# Nanobody swaps along a strand of microsporidian LSm1

A lone tryptophan, the only one in the target, sat on a helix at a site otherwise built largely from β-strands. The target was the U6 snRNA-associated Sm-like protein LSm1 from Microsporidia, and the binder was a 126-residue nanobody. All structures and binding changes here were computed, with nothing measured at the bench.

Target sequence: MASGDFDDTRDYEKYLEQEVVVMLRDGRYLYGVMKSFDQFNSVTLDGVIERIFHDTRYAERRHELFIIRGENITMIGLSPPDVEEGLEQADFWALKNEILGL

Starting nanobody: EVQLVESGGGVVQPGGSLRLSCAASGFTFSEYAMYWYRQAAGIERELIASILLGGLTYYVDSVKGRFTISRDNSENTMYLQMNSLRAEDTGLYYCARLPDNYAVSPDPSPDDMLYWGQGTLVTVSS

Computed backbone of the complex, before any changes:
Amino acid sequence: MASGDFDDTRDYEKYLEQEVVVMLRDGRYLYGVMKSFDQFNSVTLDGVIERIFHDTRYAERRHELFIIRGENITMIGLSPPDVEEGLEQADFWALKNEILGL
Amino acid sequence: EVQLVESGGGVVQPGGSLRLSCAASGFTFSEYAMYWYRQAAGIERELIASILLGGLTYYVDSVKGRFTISRDNSENTMYLQMNSLRAEDTGLYYCARLPDNYAVSPDPSPDDMLYWGQGTLVTVSS
Repeated sequence: MASGDFDDTRDYEKYLEQEVVVMLRDGRYLYGVMKSFDQFNSVTLDGVIERIFHDTRYAERRHELFIIRGENITMIGLSPPDVEEGLEQADFWALKNEILGL
Repeated sequence: EVQLVESGGGVVQPGGSLRLSCAASGFTFSEYAMYWYRQAAGIERELIASILLGGLTYYVDSVKGRFTISRDNSENTMYLQMNSLRAEDTGLYYCARLPDNYAVSPDPSPDDMLYWGQGTLVTVSS
């Protein structure tokens, strides 16, 4: 058997029970506490803030739980959910529709 | 083209049971979370149950222990087994799917859904 097959997800162990940010391929940012991951690097987050950004604006929604397919994760890191100074909060559906060109 | 078709609704006495089906086509069913919503007269659609990848299920408190969501990926069909039905369970039952399968929650807003079935009517007669 090829060595290391069962070690492919070990880098995510440091994130367990930690506040993280997950950047998705579609540009969304998910902030929450990582509760689990699997052999395909799919991730479960608890206490989630879903955030989108456009120009100098952001919008957010809260969720109890998110399950994120590992293939759609662009970046993951330790991060509290603080928002940078200078960004203006907007309505979530209005900003999402603007990003989608609707 | 994505299509969702509900069936199995009907008239039932309080305490009775029904099994709803949602036949899916036009997408790779096994790769998507699936959701049941219901709509009583004069009320917005509300989530009642979800089934996520890996078999995780979620139920709102009013149906826990009475309803069971399941899926058969080989038949592209989701099910809702409804037991111990009550008058307040009367309504239109919809299956729904999100626009994508990237990141999902068990409790999305109806506004997050892109695809809906036509609905199947459940009437619990008193």

Numbering runs sequentially along each chain, without an antibody scheme. In the starting model, the nanobody's CDR3 followed the target from Leu65 to Arg69 and also reached Arg61 and that tryptophan, Trp93. CDR2 leaned on target Ile67 and Arg69. Every swap was made in the nanobody, and each trial was built on and compared with the best design so far, called the reference.

## CDR3 against Phe66, Trp93 and the charged residues

Trial 1, Ser105Asp, was computed to be unfavorable. The serine had rested against target Phe66, and the aspartate variant could not be placed reliably. A carboxylate is costly to strip of water, so it may have been a poor neighbor for an aromatic ring.

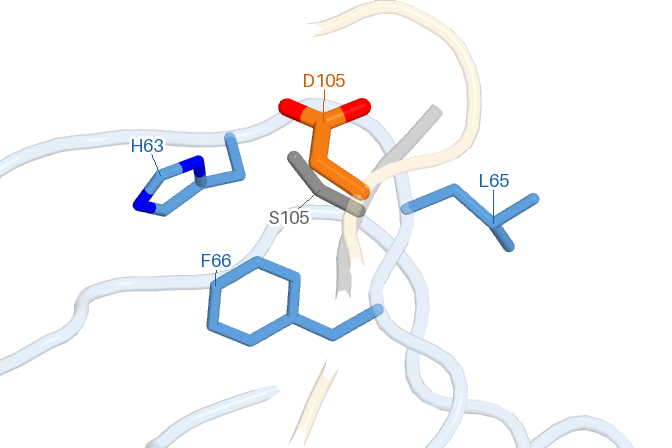
Ser105Asp, with the old side chain in gray, the new one in orange, and target His63, Leu65 and Phe66 in blue. Here and below, any dashes link polar atoms that lie close in one sampled model; the text counts only contacts that most of the models share.

With Asp112Asn in trial 2, predicted affinity was far lower. Asp112 had formed a salt bridge with target Arg61 while lying against Trp93, and no dependable binding geometry emerged for the variant. Asparagine has nearly the same shape without the charge, which pointed to the salt bridge as the important feature.

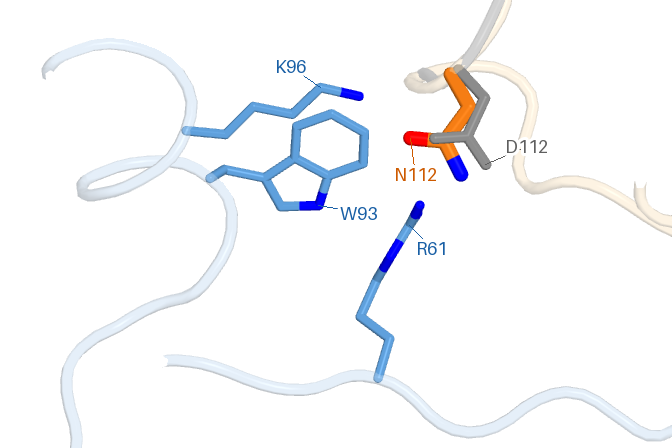
Asp112Asn laid onto the earlier design's pose, beside target Arg61, Trp93 and Lys96.

Trial 3 introduced Asp100Lys, and the result was expected to be a much weaker binder. Asp100 had sat close to target Asp26, so reversing its charge might have relieved a repulsion. However, the variant's placement was uncertain, and the contacts did not explain the loss. The positive charge of nearby target Arg28 was one possible obstacle.

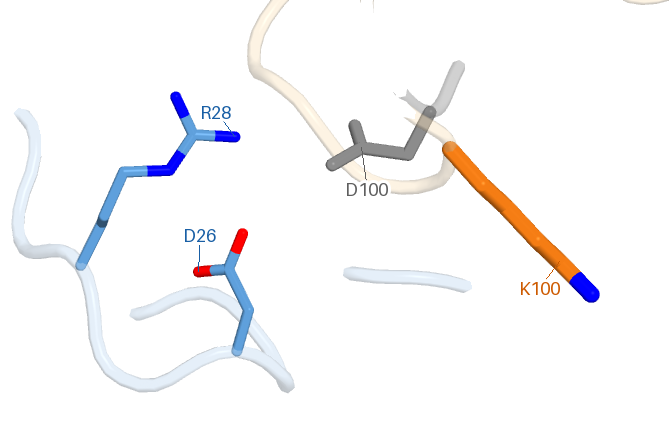
Asp100Lys superimposed on the earlier design's pose, with target Asp26 and Arg28.

Trial 4 paired Asn101Thr with Asp112Asn and was computed to be strongly unfavorable. Asn101 had touched target Arg69, Asp112 had held Arg61, and the double variant gave no trustworthy complex. Since Asp112Asn had caused a large drop alone, the threonine's effect could not be read.

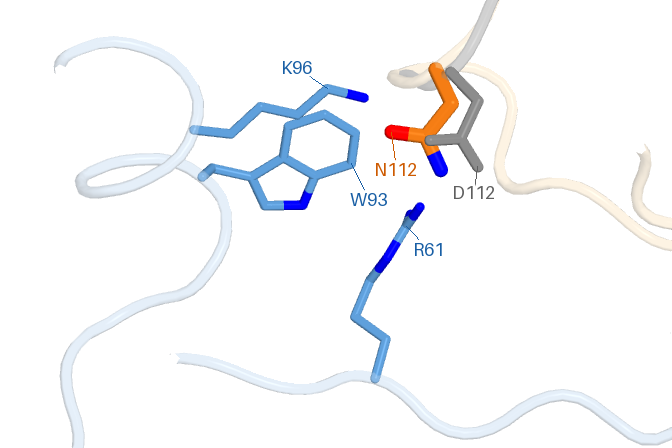
The Asp112Asn swap of trial 4 on the earlier design's pose, near target Arg61, Trp93 and Lys96.

Asp112Val, in trial 5, left predicted affinity far lower. Valine could in principle suit the ring of target Trp93, but it cannot form a salt bridge with Arg61, and the model found no convincing arrangement. Neither a polar nor a greasy neutral residue had stood in for the acid.

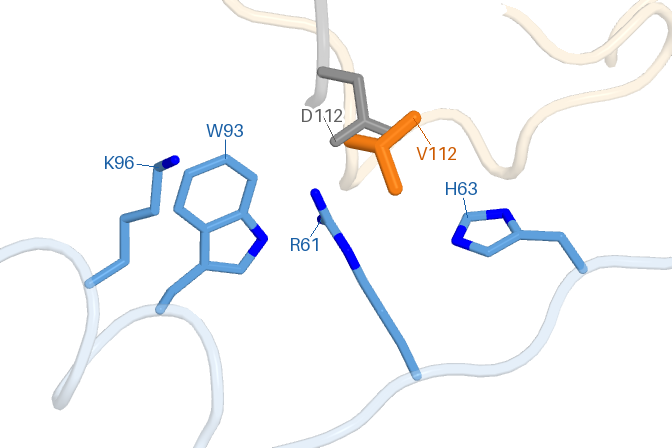
Asp112Val among target Arg61, His63, Trp93 and Lys96.

In trial 6, Asn101Trp was expected to make a much weaker binder. The asparagine had lain against target Arg69, and although tryptophan can stack with arginine, this variant had no well-defined position on the target. The indole may have been too bulky. The starting design remained the reference.

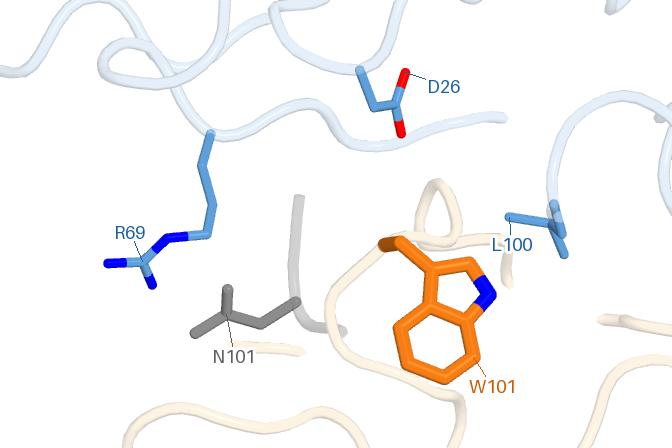
Asn101Trp overlaid on the earlier design's pose, with target Asp26, Arg69 and Leu100.

## Around Glu64 and Trp93

Trial 7 combined Tyr58Arg with Asp111Glu, and predicted affinity was higher. Tyr58 in CDR2 had made no steady contact, whereas the arginine lay against target Glu64 and formed a salt bridge with it. Nanobody residue 111 touched Trp93 as either acid. Elsewhere, nanobody Leu56 met target Leu65, and nanobody Asp107 gained a hydrogen bond to His63. The new charge pair was a plausible cause, though this trial could not divide the credit. Both swaps entered the reference.

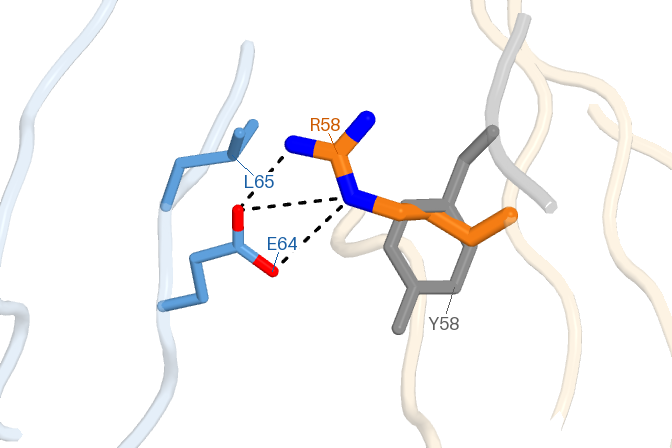
Tyr58Arg next to target Glu64 and Leu65.

## CDR3 along Ile67 to Asn72

Tyr102Gly, tested in trial 8, was computed to be favorable. The tyrosine had contacted target Asn72 while its backbone hydrogen-bonded to the backbone of Arg69. Glycine gave up the side-chain contact and kept the bond. Its small size or wider range of backbone angles may have let the loop sit more comfortably. Gly102 was carried forward.

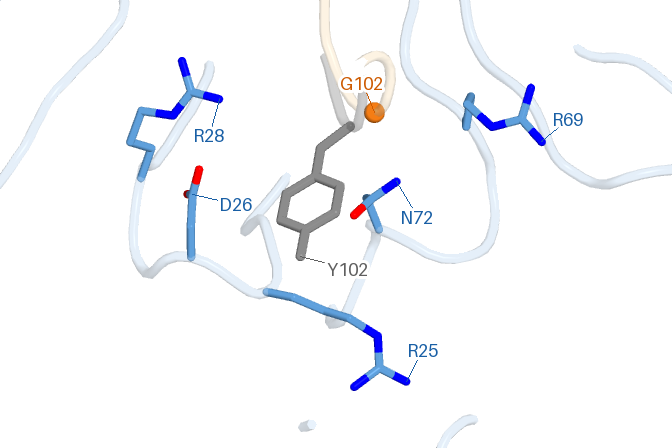
Tyr102Gly with target Asp26, Arg69, Asn72 and their neighbors.

Trial 9 made the swap Ala103Gly, for a far lower predicted affinity. The alanine had nestled against target Phe66 and Ile68, and without its methyl group the complex could not be modelled with confidence. Lost hydrophobic contact was a likely reason, and consecutive glycines may also have left the loop too floppy.

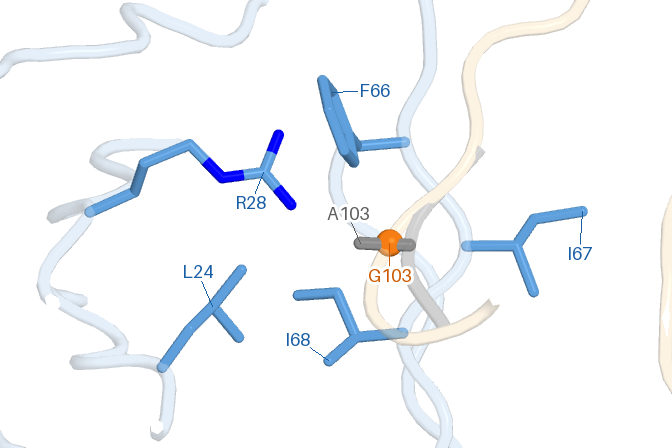
Ala103Gly facing target Leu24, Phe66, Ile67 and Ile68.

The Val104Trp variant of trial 10 was expected to be a much weaker binder. Val104 had shared a backbone hydrogen bond with target Ile67, as paired β-strands do. No reliable structure was obtained with tryptophan, so interference of the large ring with that pairing was only a guess.

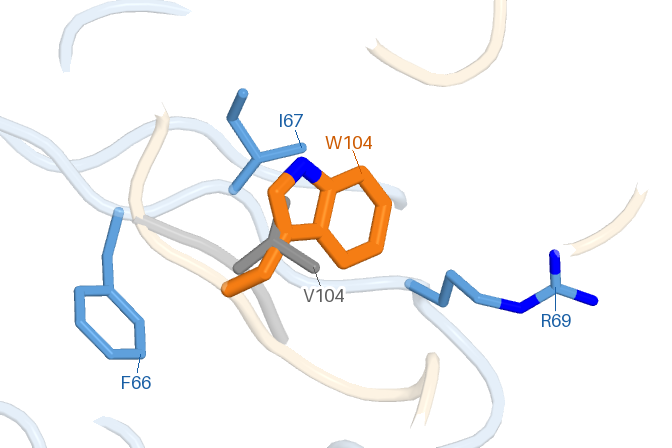
Val104Trp alongside target Phe66, Ile67 and Arg69.

In trial 11, Gly102Leu was computed to be highly unfavorable. Leucine touched target Asp26 and Asn72, and its backbone bonded to Asn72 in place of Arg69. Nanobody Asp100 gained a salt bridge with target Arg28 but also approached the like charge of Asp26. Meanwhile, CDR2 residues Leu52, Leu56 and Arg58 lost their packing against the target. Making room for the leucine apparently shifted the nanobody, trading established contacts for poorer ones.

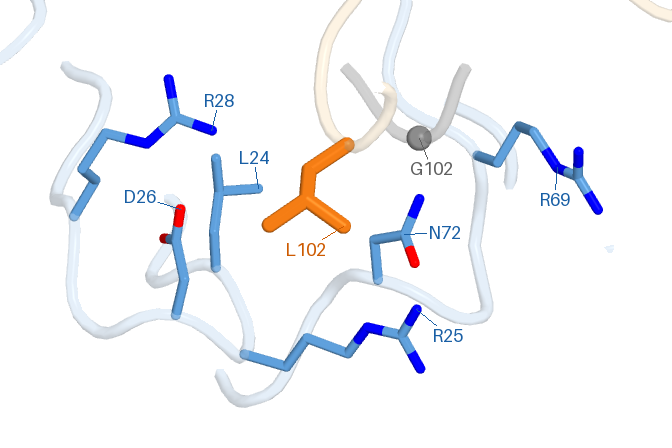
Gly102Leu amid target Asp26, Arg28, Arg69 and Asn72.

Ala103Val followed in trial 12, where predicted affinity was much lower. Valine kept alanine's contacts with target Phe66 and Ile68 and added Leu24 and Asn72, while the backbone of nanobody Gly102 bonded to Asn72. However, nanobody Leu52 and Leu56 came away from Ile67 and Leu65, and Ser105 lost its hydrogen bond to target His63. In this version of the loop, the extra bulk seemed to be accommodated at the expense of other parts of the interface.

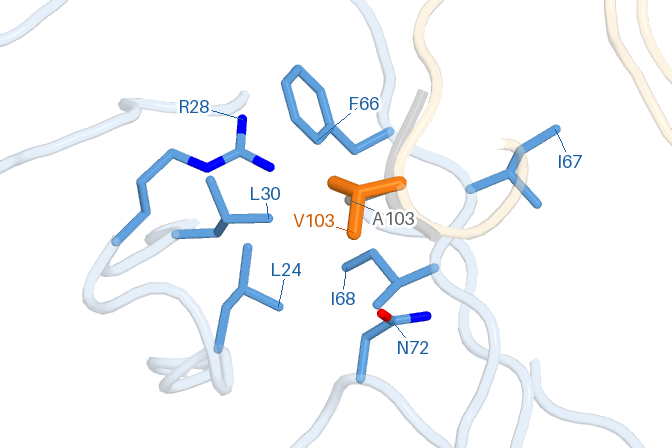
Ala103Val with target Leu24, Phe66, Ile68 and Asn72.

## CDR2 and CDR3 from His63 to Ile68

Trial 13 applied Arg58Tyr, which was computed to be unfavorable. The salt bridge with target Glu64 disappeared, and the tyrosine only grazed that residue. Nanobody Leu56 lost Leu65, while Asp107 lost its contact with target His63 and its bond to the Glu64 backbone. Because Glu111 stayed in place, this trial isolated a predicted benefit of Arg58, probably from a charge pair that also steadied its neighbors.

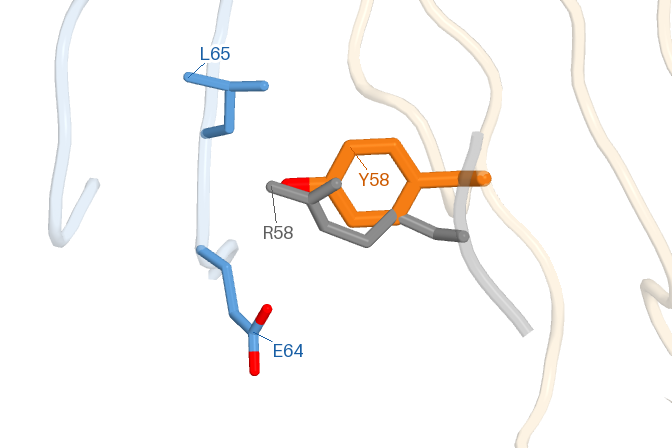
Arg58Tyr beside target Glu64 and Leu65.

With Pro106Val in trial 14, the nanobody was expected to be a stronger binder. Both residues lay against target Glu64 and Leu65, but valine added a backbone hydrogen bond with Leu65. Proline has no amide hydrogen to donate, so replacing it plausibly extended the pairing with the target strand. Nanobody Asp107 drew closer to the like-charged Glu64 and lost a hydrogen bond to His63, apparently an affordable price. Val106 joined the reference.

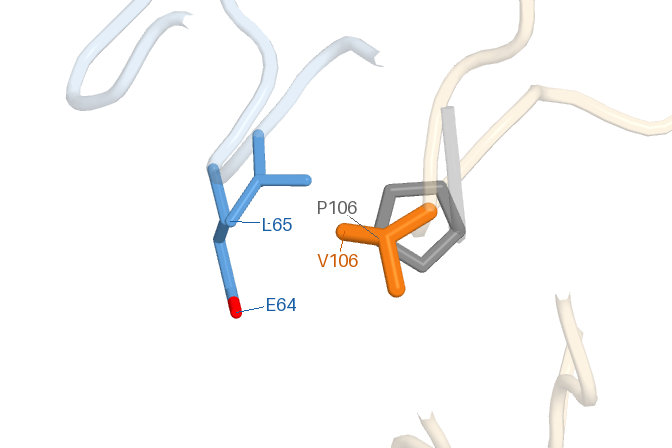
Pro106Val against target Glu64 and Leu65.

Trial 15 brought Val104Phe and Asp107Asn together, and predicted affinity was far lower. Phenylalanine retained the backbone bond with target Ile67 and added packing against it. Asparagine kept the bond to the Glu64 backbone and removed the charge repulsion, but no longer touched His63. Nanobody Val106 also lost contact with Glu64. Neither swap could be blamed separately.

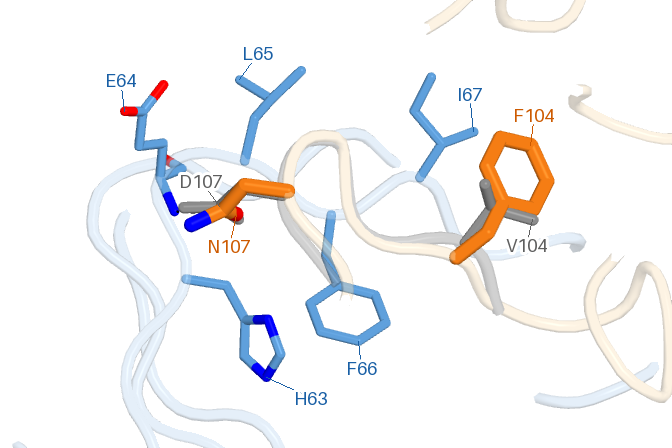
Val104Phe and Asp107Asn along target residues His63 to Ile67.

Ser105Met was computed to be unfavorable in trial 16. Serine had touched target His63 and Phe66 and hydrogen-bonded to the histidine, and methionine preserved only the packing. Nanobody Asp107 picked up a bond to His63 and Val104 leaned on Ile67, without making up the difference. Together with the aspartate result, this suggested a preference for a small, neutral hydrogen-bonding side chain.

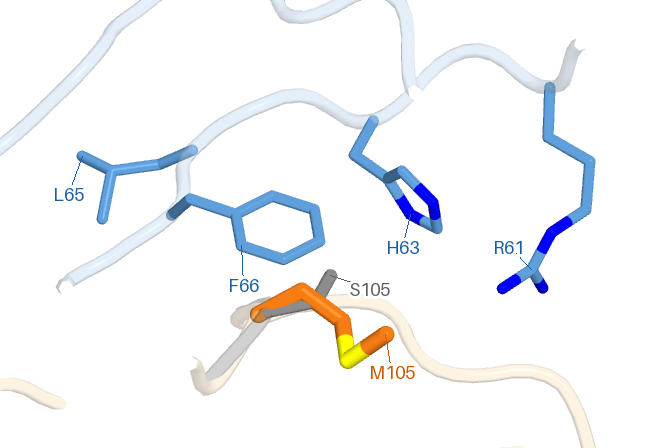
Ser105Met near target Arg61, His63, Leu65 and Phe66.

In trial 17, Val104Tyr gave what was expected to be a weaker binder. The backbone bond with target Ile67 survived, the tyrosine added contact with that residue, and the backbone of nanobody Gly102 bonded to Asn72. These gains did not explain the decline. Still, every variant with an aromatic residue at 104 had fared worse than its valine reference.

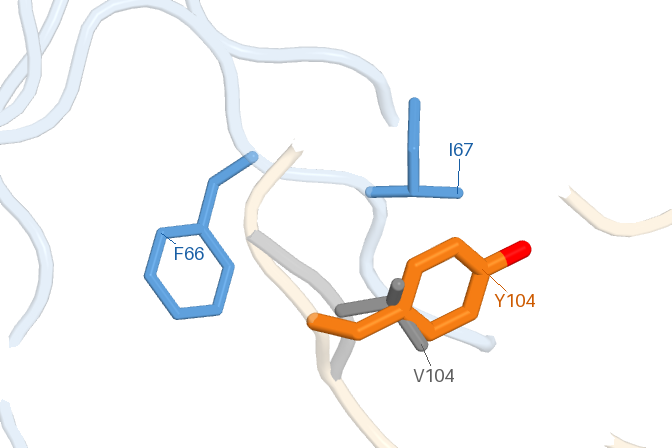
Val104Tyr with target Phe66 and Ile67.

Trial 18 tried Ala103Val on the reference that now carried Val106, and predicted affinity was essentially unchanged. Valine kept target Phe66 and exchanged Ile68 for Leu24 and Asn72, while nanobody Gly102 again bonded to Asn72. Unlike in trial 12, the CDR2 contacts and the Ser105 hydrogen bond survived. The backgrounds differed only at 106, so the added backbone pairing may have helped the loop tolerate a larger residue. The reference kept alanine.

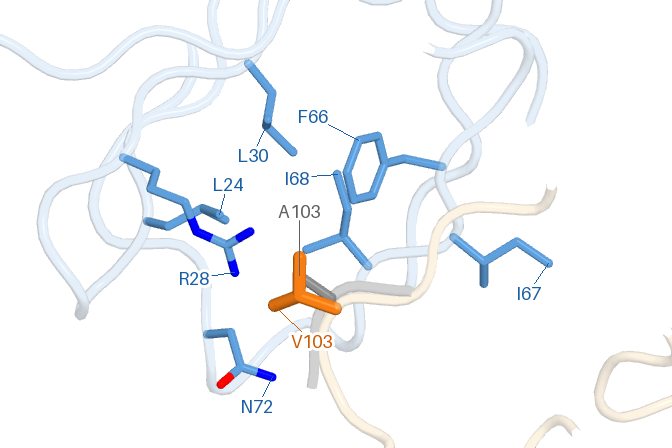
Ala103Val in trial 18, surrounded by target Leu24, Phe66, Ile68 and Asn72.

Val106Tyr, in trial 19, lowered predicted affinity. Tyrosine maintained the backbone bond and packing with target Leu65 but lost valine's contact with Glu64. The side chain therefore seemed to matter too, and compact, β-branched valine may have fitted this extended stretch better.

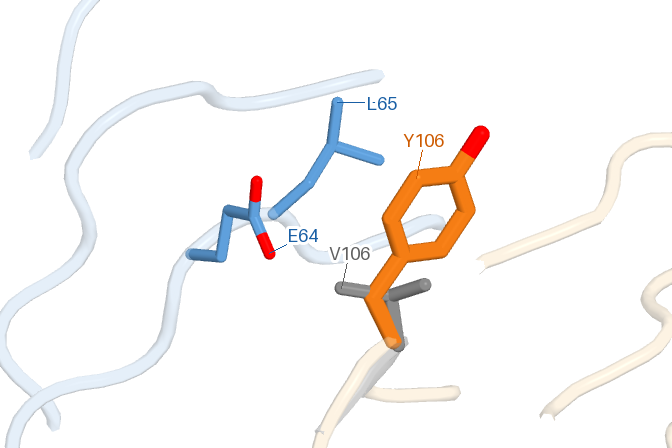
Val106Tyr beside target Glu64 and Leu65.

## The whole interface

The best design overall came from trial 14 and carried Tyr58Arg, Tyr102Gly, Pro106Val and Asp111Glu. Its predicted affinity was far higher than that of the start, and its interface was modelled with confidence.

Final nanobody: EVQLVESGGGVVQPGGSLRLSCAASGFTFSEYAMYWYRQAAGIERELIASILLGGLTRYVDSVKGRFTISRDNSENTMYLQMNSLRAEDTGLYYCARLPDNGAVSVDPSPEDMLYWGQGTLVTVSS

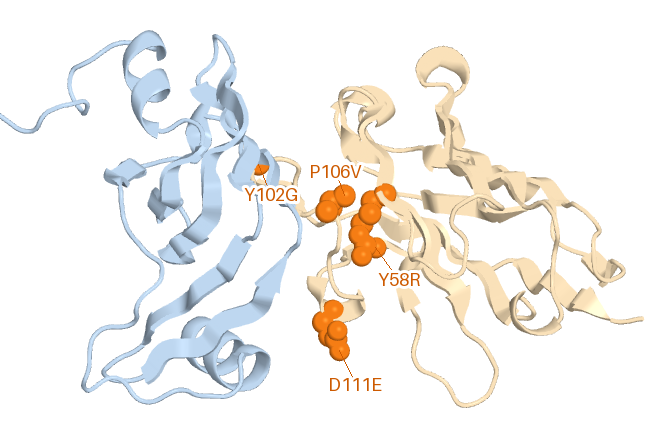
The final complex, with the target in pale blue, the nanobody in pale orange and the side chains that differ from the start as orange spheres.

The predictions favored a CDR3 that paired backbone to backbone with the target, joining nanobody residues 102, 104 and 106 to Arg69, Ile67 and Leu65. Compact residues suited that run: glycine at 102, alanine at 103 against target Phe66 and Ile68, valines at 104 and 106, and serine at 105 bonding to His63. Valine at 103 was tolerated alongside Val106 but brought no gain.

Around that core, the models favored complementary charges, with arginine at 58 for target Glu64 and aspartate at 112 for target Arg61. Nanobody Leu52 and Leu56 covered Ile67 and Leu65, Asp107 and Ser109 supplied hydrogen bonds, and Glu111 joined Asp112 against Trp93, although those supporting residues were never swapped singly.

The predictions argued against a neutral residue at 112, proline or tyrosine at 106, aspartate or methionine at 105, glycine at 103, lysine at 100, and bulky side chains at 101, 102 or 104. Extra local contacts were a poor guide on this target, which was predicted to prefer a slim, strand-like loop flanked by salt bridges.